# A Nanobody Against a Campylobacterales HAD Hydrolase-like Protein, Mutation by Mutation

The target is an HAD hydrolase-like protein from Campylobacterales, possibly one domain of a longer chain; the binder is a nanobody.

Target sequence: MINIENIKNIIFDFDGVILDSVELKTQSFAELFKEFTKNKVQELVKYHIQNCGISRYHKIQYFFENILCEEISDKEILNYAKLYSQLTKEKI

Starting nanobody: QVQLVESGGGLVQAGGSLRLSCAASGSISSILNMGWYRQAPGKERELVAAIEVDDGDTYYADSVKGRFTISRDNAKNTVYLQMNSLKPEDTAVYYCAALVAGSTDDYWGQGTQVTVSS

The two are predicted to dock like this:
């Protein structure tokens, strides 16, 4: 079973740059959706960590369609992805 | 600031291909993503494809999936849109856009016309 704590420990053993990128992206997803119910945001964070190679666009779509069970348009997905990219850059 | 110059538009028969280019200049180190949008007469500007600078992640509108490919040449700061199996409904002005760190709005090119005849 992989969880946030195990992933953090493994990453600390390799490269500070790689660790910073994964941790920053996790924080960015949590911040991006901070106004939503915490349990739902935690589901997204778990999905993100378990699916490192999957697109940020897919993760945003998954949050709305599979976790929240709501529709989301291409325009909305792109807007969230843009904000995600800004949040990630801020944390560097 | 960032300047974007599109090229590669033109007239092509249905089923044909075109490759658009968007060269970025200026403060390019701050670009977070780039994308292609299009606007047909009487319609709103719509996303076609986007690419993230940091990891190369891409997104495509459903109407172009499998036919269009966005790619980026880091050395030239140029983004490409390879458009295959073109249809008359792809006729539009195609715009390049860039998201810059700290900016609330995208930077836009002047656009390049793509016309697909039946």
């Amino acid at each position: 079973m992989i969880n946030i704590e195990n992933i953090k420990n493994i990453i600390f053993d390799f490269d500070g740059v790689i660790l910073d990128s994964v941790e920053l992206k996790t924080q960015s997803f949590a911040e991006l959706f901070k106004e939503f119910t915490k349990n739902k945001v935690q589901e997204l964070v778990k999905y993100h960590i378990q699916n490192c190679g999957i697109s940020r666009y897919h993760k945003i779509q998954y949050f709305f369609e599979n976790i929240l069970c709501e529709e989301i348009s291409d325009k909305e997905i792109l807007n969230y992805a843009k904000l995600y990219s800004q949040l990630t850059k801020e944390k560097i | 600031q960032v300047q974007l110059v599109e090229s590669g538009g033109g007239l092509v028969q249905a089923g044909g291909s075109l490759r658009l280019s968007c060269a970025a200049s200026g403060s390019i180190s701050s670009i977070l993503n780039m994308g292609w949008y299009r606007q047909a007469p009487g319609k709103e500007r719509e996303l076609v494809a986007a690419i993230e600078v940091d990891d190369g992640d891409t997104y495509y509108a459903d109407s172009v999936k499998g036919r269009f490919t966005i790619s980026r040449d880091n050395a030239k700061n140029t983004v490409y849109l390879q458009m295959n199996s073109l249809k008359p409904e792809d006729t539009a002005v195609y715009y390049c856009a860039a998201l810059v760190a700290g900016s609330t709005d995208d930077y836009w090119g002047q656009g390049t016309q793509v016309t697909v005849s039946s």

Structures and outcomes alike are computed: a model predicted each interface and judged how binding changed, and nothing was measured. Residues are numbered sequentially along each chain.

## CDR2 at Arg56 and Tyr57, with the neighbouring loops

The first design carried four CDR2 mutations: Asp54Leu, Asp55Leu, Asp57Asn and Tyr59Ile. In the starting nanobody, the first incumbent, Asp54 and Asp57 formed salt bridges with the target's Arg56, and Asp55 paired with both Lys25 and Arg56. Asp57 also hydrogen-bonded to Ser55, while Tyr59 lay against Tyr57, Asp74 and Ile77 and hydrogen-bonded to Asp74. Computed binding went down sharply, so the incumbent stayed. The model could not place the variant reliably, leaving no new contacts to read. Removing three negative charges facing basic residues is a likely contributor, though Tyr59Ile came with them.

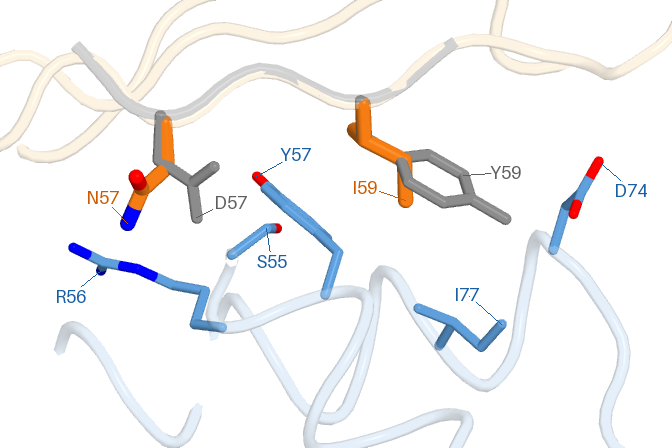
Asp57Asn and Tyr59Ile, laid onto the earlier pose, with the old side chains gray, the new ones orange and the target's Ser55, Arg56, Tyr57, Asp74 and Ile77 blue. Dashes in these pictures mark polar contacts in a single prediction; the description keeps to bonds found in a majority of the models.

The next design combined Leu32Ile in CDR1, Asp55Pro in CDR2, and Leu99Val and Gly102Lys in CDR3. Leu32 had rested on the target's Ser85, Gln86 and Lys89, and Leu99 on Lys82; Asp55 held its salt bridges, and the backbone of Gly102 hydrogen-bonded to Gln86. Again computed binding fell a long way, and the incumbent was kept. With no trustworthy placement, the four effects cannot be separated. Losing the acid at 55 may have hurt, since proline cannot pair with Lys25 or Arg56.

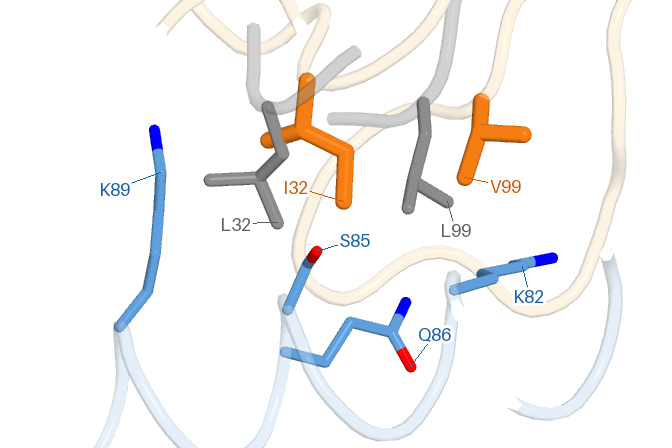
Leu32Ile and Leu99Val beside the target's Lys82, Ser85, Gln86 and Lys89.

Glu52Ala and Asp57Glu were then tried together. Glu52 had made a salt bridge with the target's Arg56 and hydrogen bonds to Tyr57 and Ser85; Asp57 had the contacts described above. This time computed binding went up, and the pair became the new incumbent. Ala52 made only slight contact with Arg56 and Tyr57, while Glu57 kept its salt bridge with Arg56 and a side-chain hydrogen bond to that residue's backbone, but not the bond to Ser55. One inference is that removing an acid from a crowded group eased repulsion among the binder's own negative charges. The two mutations were not tested apart.

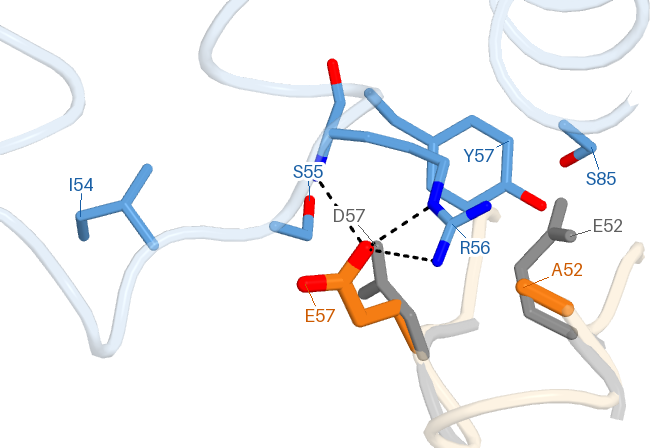
Asp57Glu and Glu52Ala near the target's Ile54, Ser55, Arg56, Tyr57 and Ser85.

From that incumbent, a design introduced Ser29Thr, Ala52Tyr, Ala101Tyr and Gly102Thr. Ser29 had no steady target contact, Ala52 touched Arg56 and Tyr57 only lightly, Ala101 sat against Lys89, and Gly102 held its backbone bond to Gln86. The drop in computed binding was large, and none of the four was carried forward. No reliable interface was predicted. Two tyrosines in place of alanines add much bulk, which may have been hard to fit, but the culprit is not isolated.

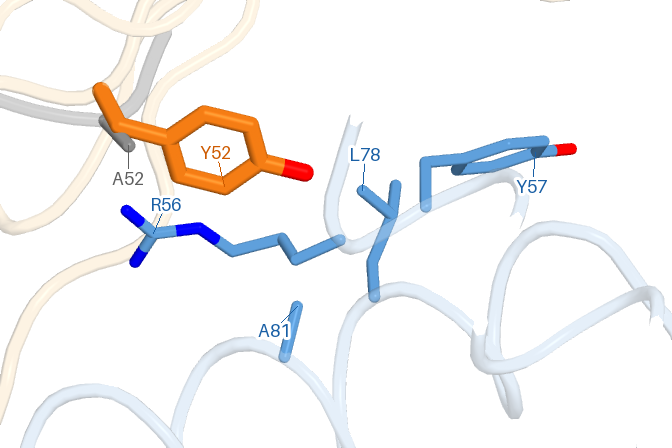
Ala52Tyr beside the target's Arg56, Tyr57, Leu78 and Ala81.

## CDR3 along Gln86

Gly102Arg was tested alone, at the glycine whose backbone hydrogen-bonded to the target's Gln86. Computed binding went down, and glycine stayed in the incumbent. The backbone bond survived, and Arg102 even gained a salt bridge with the target's Glu90. Elsewhere, however, Tyr37 lost its hydrogen bond to Lys82, Leu99 its packing against Gln86, and Val100 its backbone bond to Gln86. The added charge pair apparently did not repay the wider rearrangement.

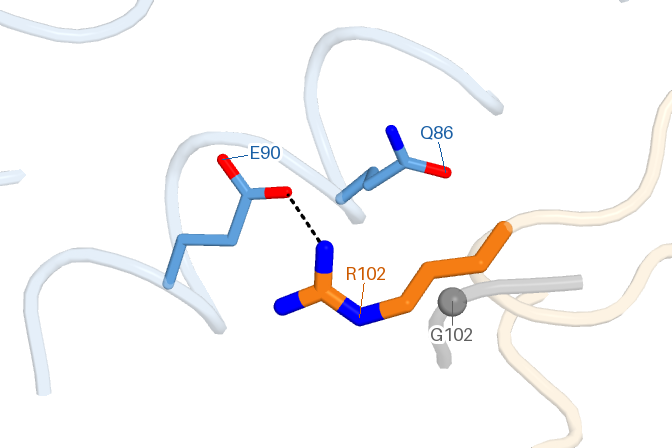
Gly102Arg with the target's Gln86 and Glu90.

Tyr59Leu and Gly102Ser came next, changing the tyrosine that contacted Tyr57, Asp74 and Ile77 and the same CDR3 glycine. Computed binding went down, leaving the incumbent in place. Leu59 still lay against Tyr57 and Ile77 and reached Leu78, but it had no hydrogen bond to Asp74; Ser102 only grazed Gln86. A leucine side chain cannot hydrogen-bond, so losing that polar contact may have mattered, although Gly102Ser shares the result.

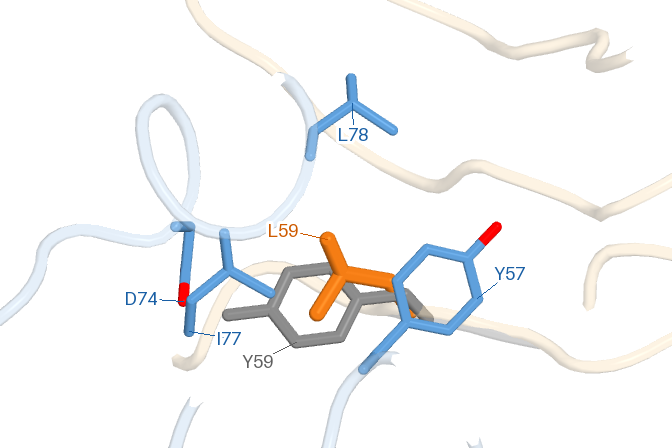
Tyr59Leu among the target's Tyr57, Asp74, Ile77 and Leu78.

In the following design, Ser103Asn replaced a CDR3 serine whose backbone hydrogen-bonded to Gln86. Computed binding went down, and the mutation was dropped. Asn103's backbone now bonded to the target's Lys82 instead. Val100 lost its own backbone bond to Gln86, while Leu47 gained contact with Asp74. These mixed changes do not clearly explain the decline.

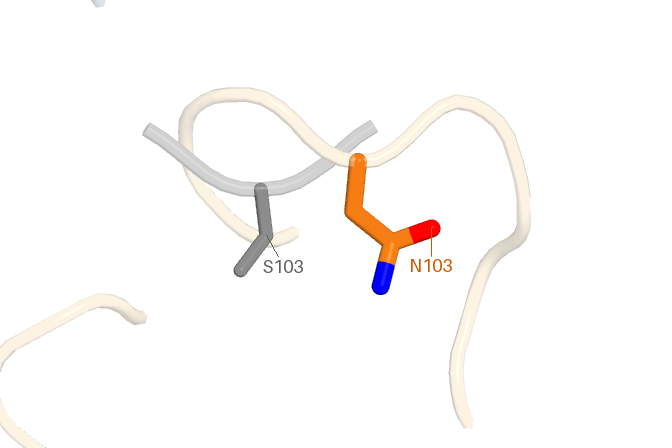
Ser103Asn, where no target residue lies close enough to be drawn.

## CDR1 at Tyr57, alone and in company

Asn33Gln lengthened a CDR1 side chain that had only brushed the target's Tyr57 and Lys82. Computed binding held level, so the incumbent was retained. Gln33 gained a hydrogen bond to Tyr57 and packed against it, but Tyr37 lost its bond to Lys82 and Ser103 its backbone bond to Gln86. The longer amide's gains may have been cancelled by those losses.

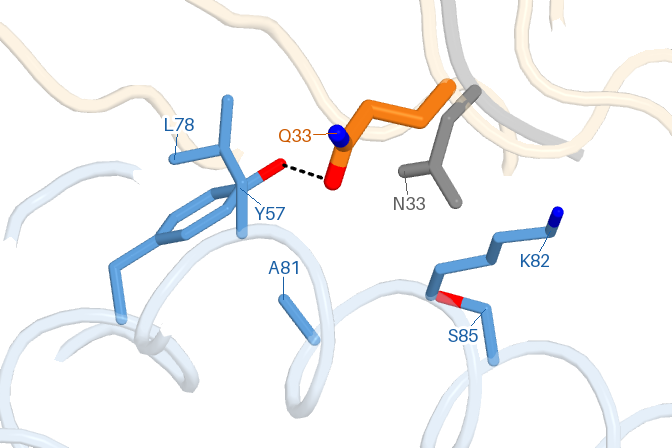
Asn33Gln near the target's Tyr57, Leu78, Ala81, Lys82 and Ser85.

The same Asn33Gln was then paired with Ser103Thr, again altering the serine with the backbone bond to Gln86. Computed binding was essentially unchanged, and the incumbent remained. Gln33 repeated its contacts with Tyr57, while Thr103 had no steady contact. Serine and threonine are both small and hydroxyl-bearing, which may be why the swap was tolerated.

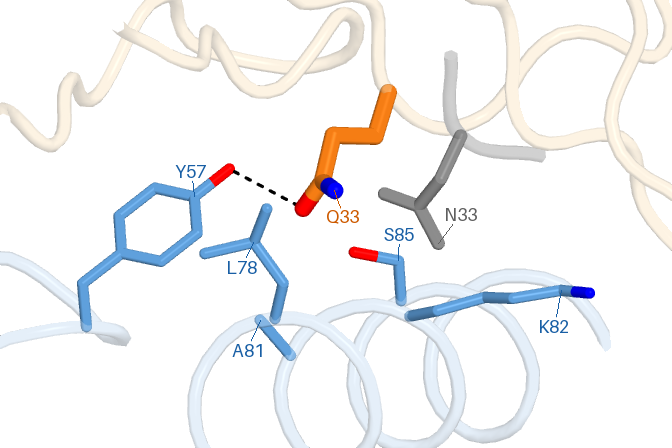
Asn33Gln, from the design that also carried Ser103Thr, near the target's Tyr57, Leu78, Ala81, Lys82 and Ser85.

A broader design joined Leu32Tyr and Asn33Tyr in CDR1 with Thr58Asn in CDR2 and Leu99Gln in CDR3. Leu32 packed against Ser85, Gln86 and Lys89; Asn33 and Thr58 made only light contacts; Leu99 lay against Lys82 and Gln86. Computed binding went down steeply, and all four were set aside. The interface could not be modelled with confidence. Adjacent bulky tyrosines may have crowded CDR1, but the other mutations could equally be responsible.

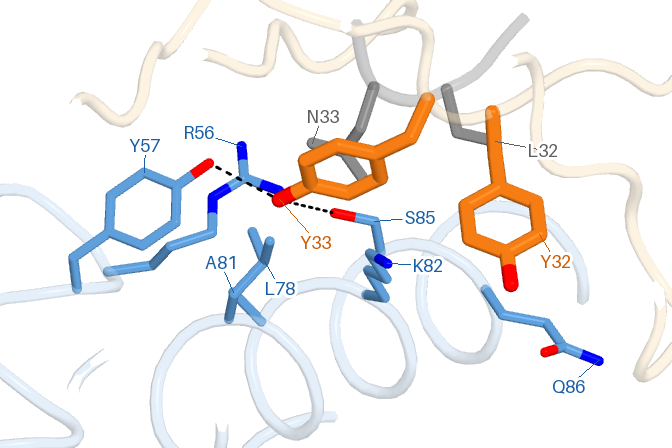
Asn33Tyr and Leu32Tyr facing the target's Arg56, Tyr57, Leu78, Ala81, Lys82, Ser85 and Gln86.

## CDR2 acids and the Tyr59 pocket

Asp55Gln and Tyr59His were combined, touching the salt bridges to Lys25 and Arg56 and the aromatic contact near Asp74. Computed binding stayed about where it was, so neither was adopted. Gln55 kept only faint contact with the two basic residues. His59 still packed against Tyr57 and Ile77 and hydrogen-bonded to Asp74, as an aromatic, polar replacement plausibly could.

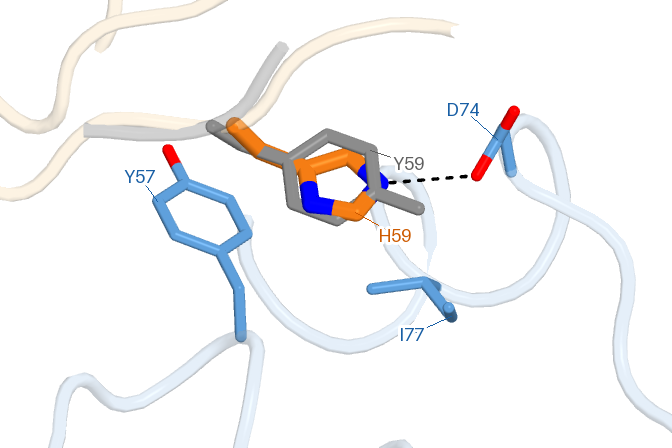
Tyr59His beside the target's Tyr57, Asp74 and Ile77.

Asp54Tyr tested the other acid by itself, replacing the partner in a salt bridge with Arg56. Computed binding dropped heavily, and aspartate was kept. No dependable pose emerged. Because this was a single mutation, the fall belongs to it: tyrosine is bulkier and lacks the negative charge that suited Arg56, a likely reason.

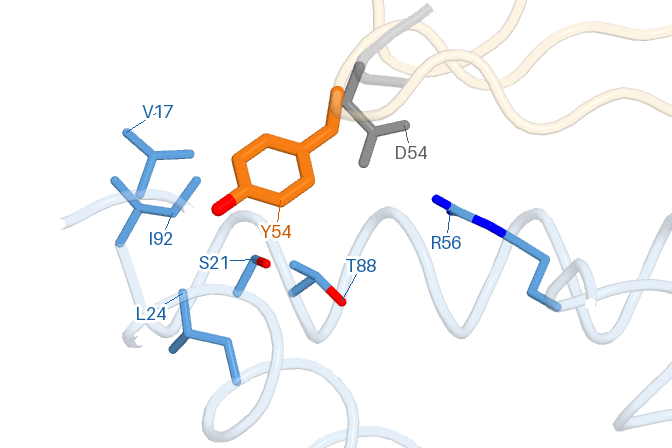
Asp54Tyr near the target's Val17, Ser21, Leu24, Arg56, Thr88 and Ile92.

Asp54Glu kept the charge at that position but came with Leu99Asp, replacing the leucine against Lys82 and Gln86. Computed binding again went down by a large margin; the incumbent stood. Yet Glu54 retained its salt bridge with Arg56, and Asp99 still packed against Lys82. Backbone bonds from Val100 and Gly102 to Gln86 disappeared, but the contacts do not show which mutation was at fault.

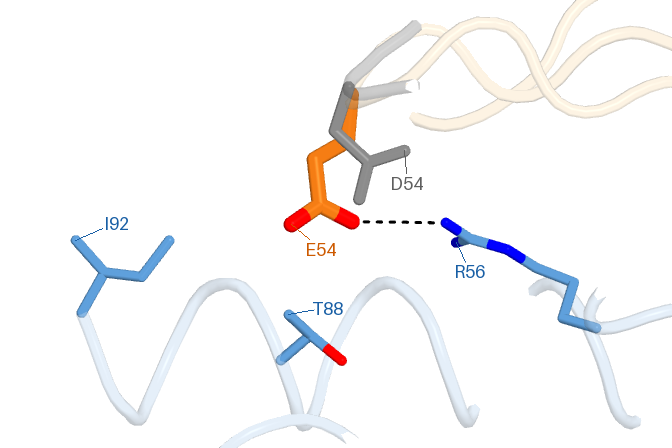
Asp54Glu near the target's Arg56, Thr88 and Ile92.

## CDR1 and CDR3 around Lys82

Asn33Gln returned with three CDR3 mutations: Ala101Gly, Thr104Pro and Asp106Pro. Ala101 had packed against Lys89, Thr104 had no steady contact, and Asp106 had formed a salt bridge with Lys82. Computed binding went up, and all four entered the new incumbent. Gln33 bonded to and packed against Tyr57; Gly101 and Pro104 made only slight contacts, and Pro106 none. Ser29's backbone gained a hydrogen bond to Lys89, and Leu47 reached Asp74. Since Asn33Gln alone had changed nothing, the gain depends on the CDR3 mutations or on the combination; the contacts do not say how.

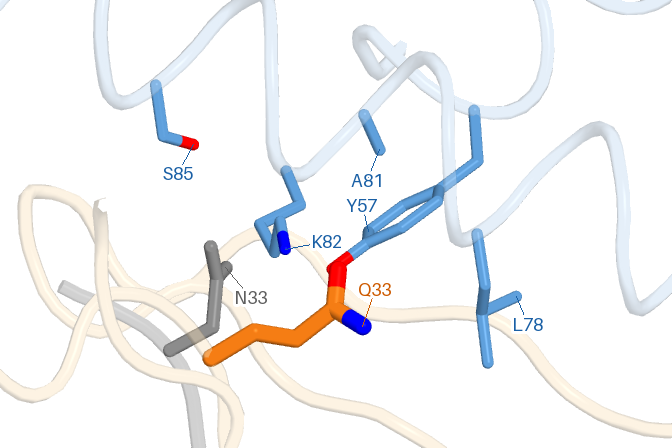
Asn33Gln, from the design with three CDR3 mutations, near the target's Tyr57, Leu78, Ala81, Lys82 and Ser85.

Building on this, a design paired Tyr59Asn with Val100Arg. Tyr59 now packed against Tyr57, Asp74, Ile77 and Leu78 and hydrogen-bonded to Asp74; Val100 made slight contact with Lys82. Computed binding went down severely, and the incumbent was unchanged. No settled interface was predicted. Asparagine lacks the aromatic ring that filled this site, a plausible cause, though Val100Arg was not separated from it.

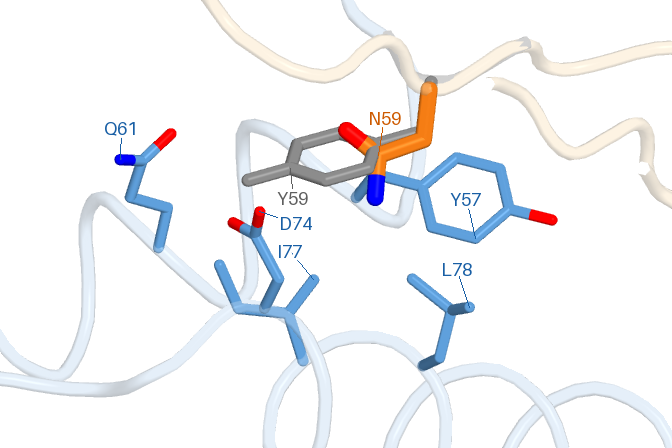
Tyr59Asn, laid onto the earlier pose, with the target's Tyr57, Gln61, Asp74, Ile77 and Leu78.

## The middle and edge of CDR2

Val53Thr changed a CDR2 residue with no steady target contact. Computed binding barely moved, and valine remained. Thr53 made no steady contact either, which fits a position away from the interface.

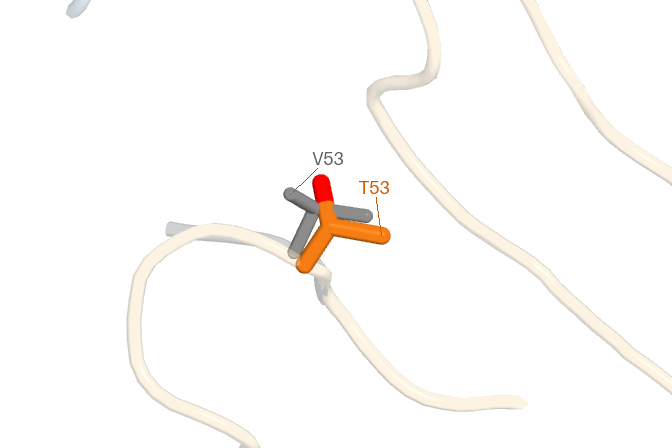
Val53Thr, with no target residue close enough to be drawn.

Ala52Val and Thr58Leu then altered two residues near Tyr57: Ala52 gave it a backbone hydrogen bond, and Thr58 lightly touched it and Ser55. Computed binding fell greatly, and both were rejected. With no confident model of the complex, the cause stays open; both replacements add greasy bulk, which may have fitted poorly.

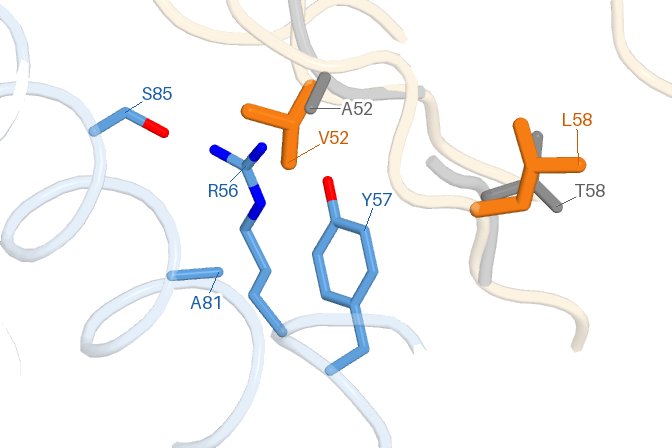
Ala52Val and Thr58Leu, laid onto the earlier pose, near the target's Arg56, Tyr57, Ala81 and Ser85.

## CDR3 facing Lys82

Leu99Asp was now tried alone, at the leucine packed against the target's Lys82. Computed binding went up, and Asp99 joined the incumbent. It stayed against Lys82, and Gln33 gained a side-chain hydrogen bond to the backbone of Leu78. A negative charge near lysine is a reasonable explanation, especially with Asp106 gone, although no salt bridge was predicted.

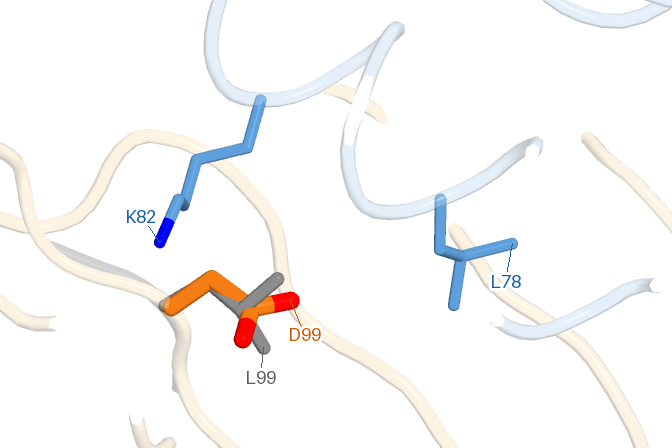
Leu99Asp with the target's Leu78 and Lys82.

This design is the overall best, with computed binding far above that of the starting nanobody.

Final nanobody: QVQLVESGGGLVQAGGSLRLSCAASGSISSILQMGWYRQAPGKERELVAAIAVDDGETYYADSVKGRFTISRDNAKNTVYLQMNSLKPEDTAVYYCAADVGGSPDPYWGQGTQVTVSS

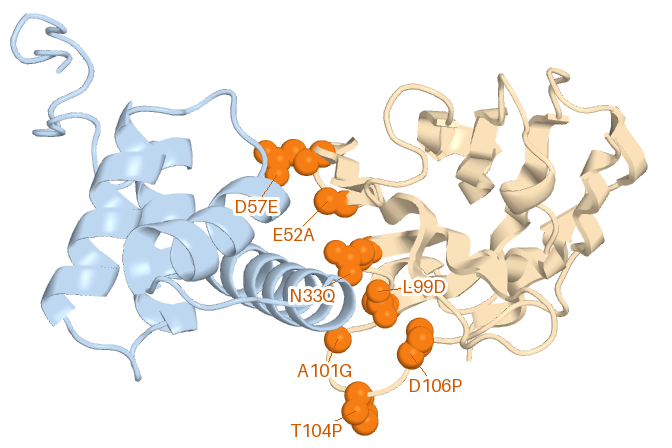
The whole final complex, with the target pale blue, the nanobody pale orange and the side chains that differ from the start shown as orange spheres.

## What this target wants from a binder

The predictions favor acidic CDR2 side chains facing the target's Arg56 and Lys25. Asp54 is the clearest case: tyrosine alone caused a large loss, and even glutamate fared badly in company. Glu57 belongs to an improved pair, whereas Asp55 may be more flexible, since glutamine was tolerated alongside His59. More acid is not always better, as Glu52Ala was part of that same improvement. Small alanine suits position 52; designs with tyrosine or valine there fell sharply, though never as single mutations.

Near Tyr57, Asp74 and Ile77, position 59 favors an aromatic side chain that can also hydrogen-bond. Tyrosine served throughout and histidine was tolerated, while every design with isoleucine, leucine or asparagine lost ground alongside other mutations. Gln33 complements Tyr57 but brought no gain alone.

Along Lys82 and Gln86, the predictions favor aspartate at 99 in the final CDR3 setting, glycine at 102, and serine at 103 over asparagine. Avoid adding bulk or positive charge to CDR3 just to win one contact: Arg102 gained a salt bridge and still lost computed binding.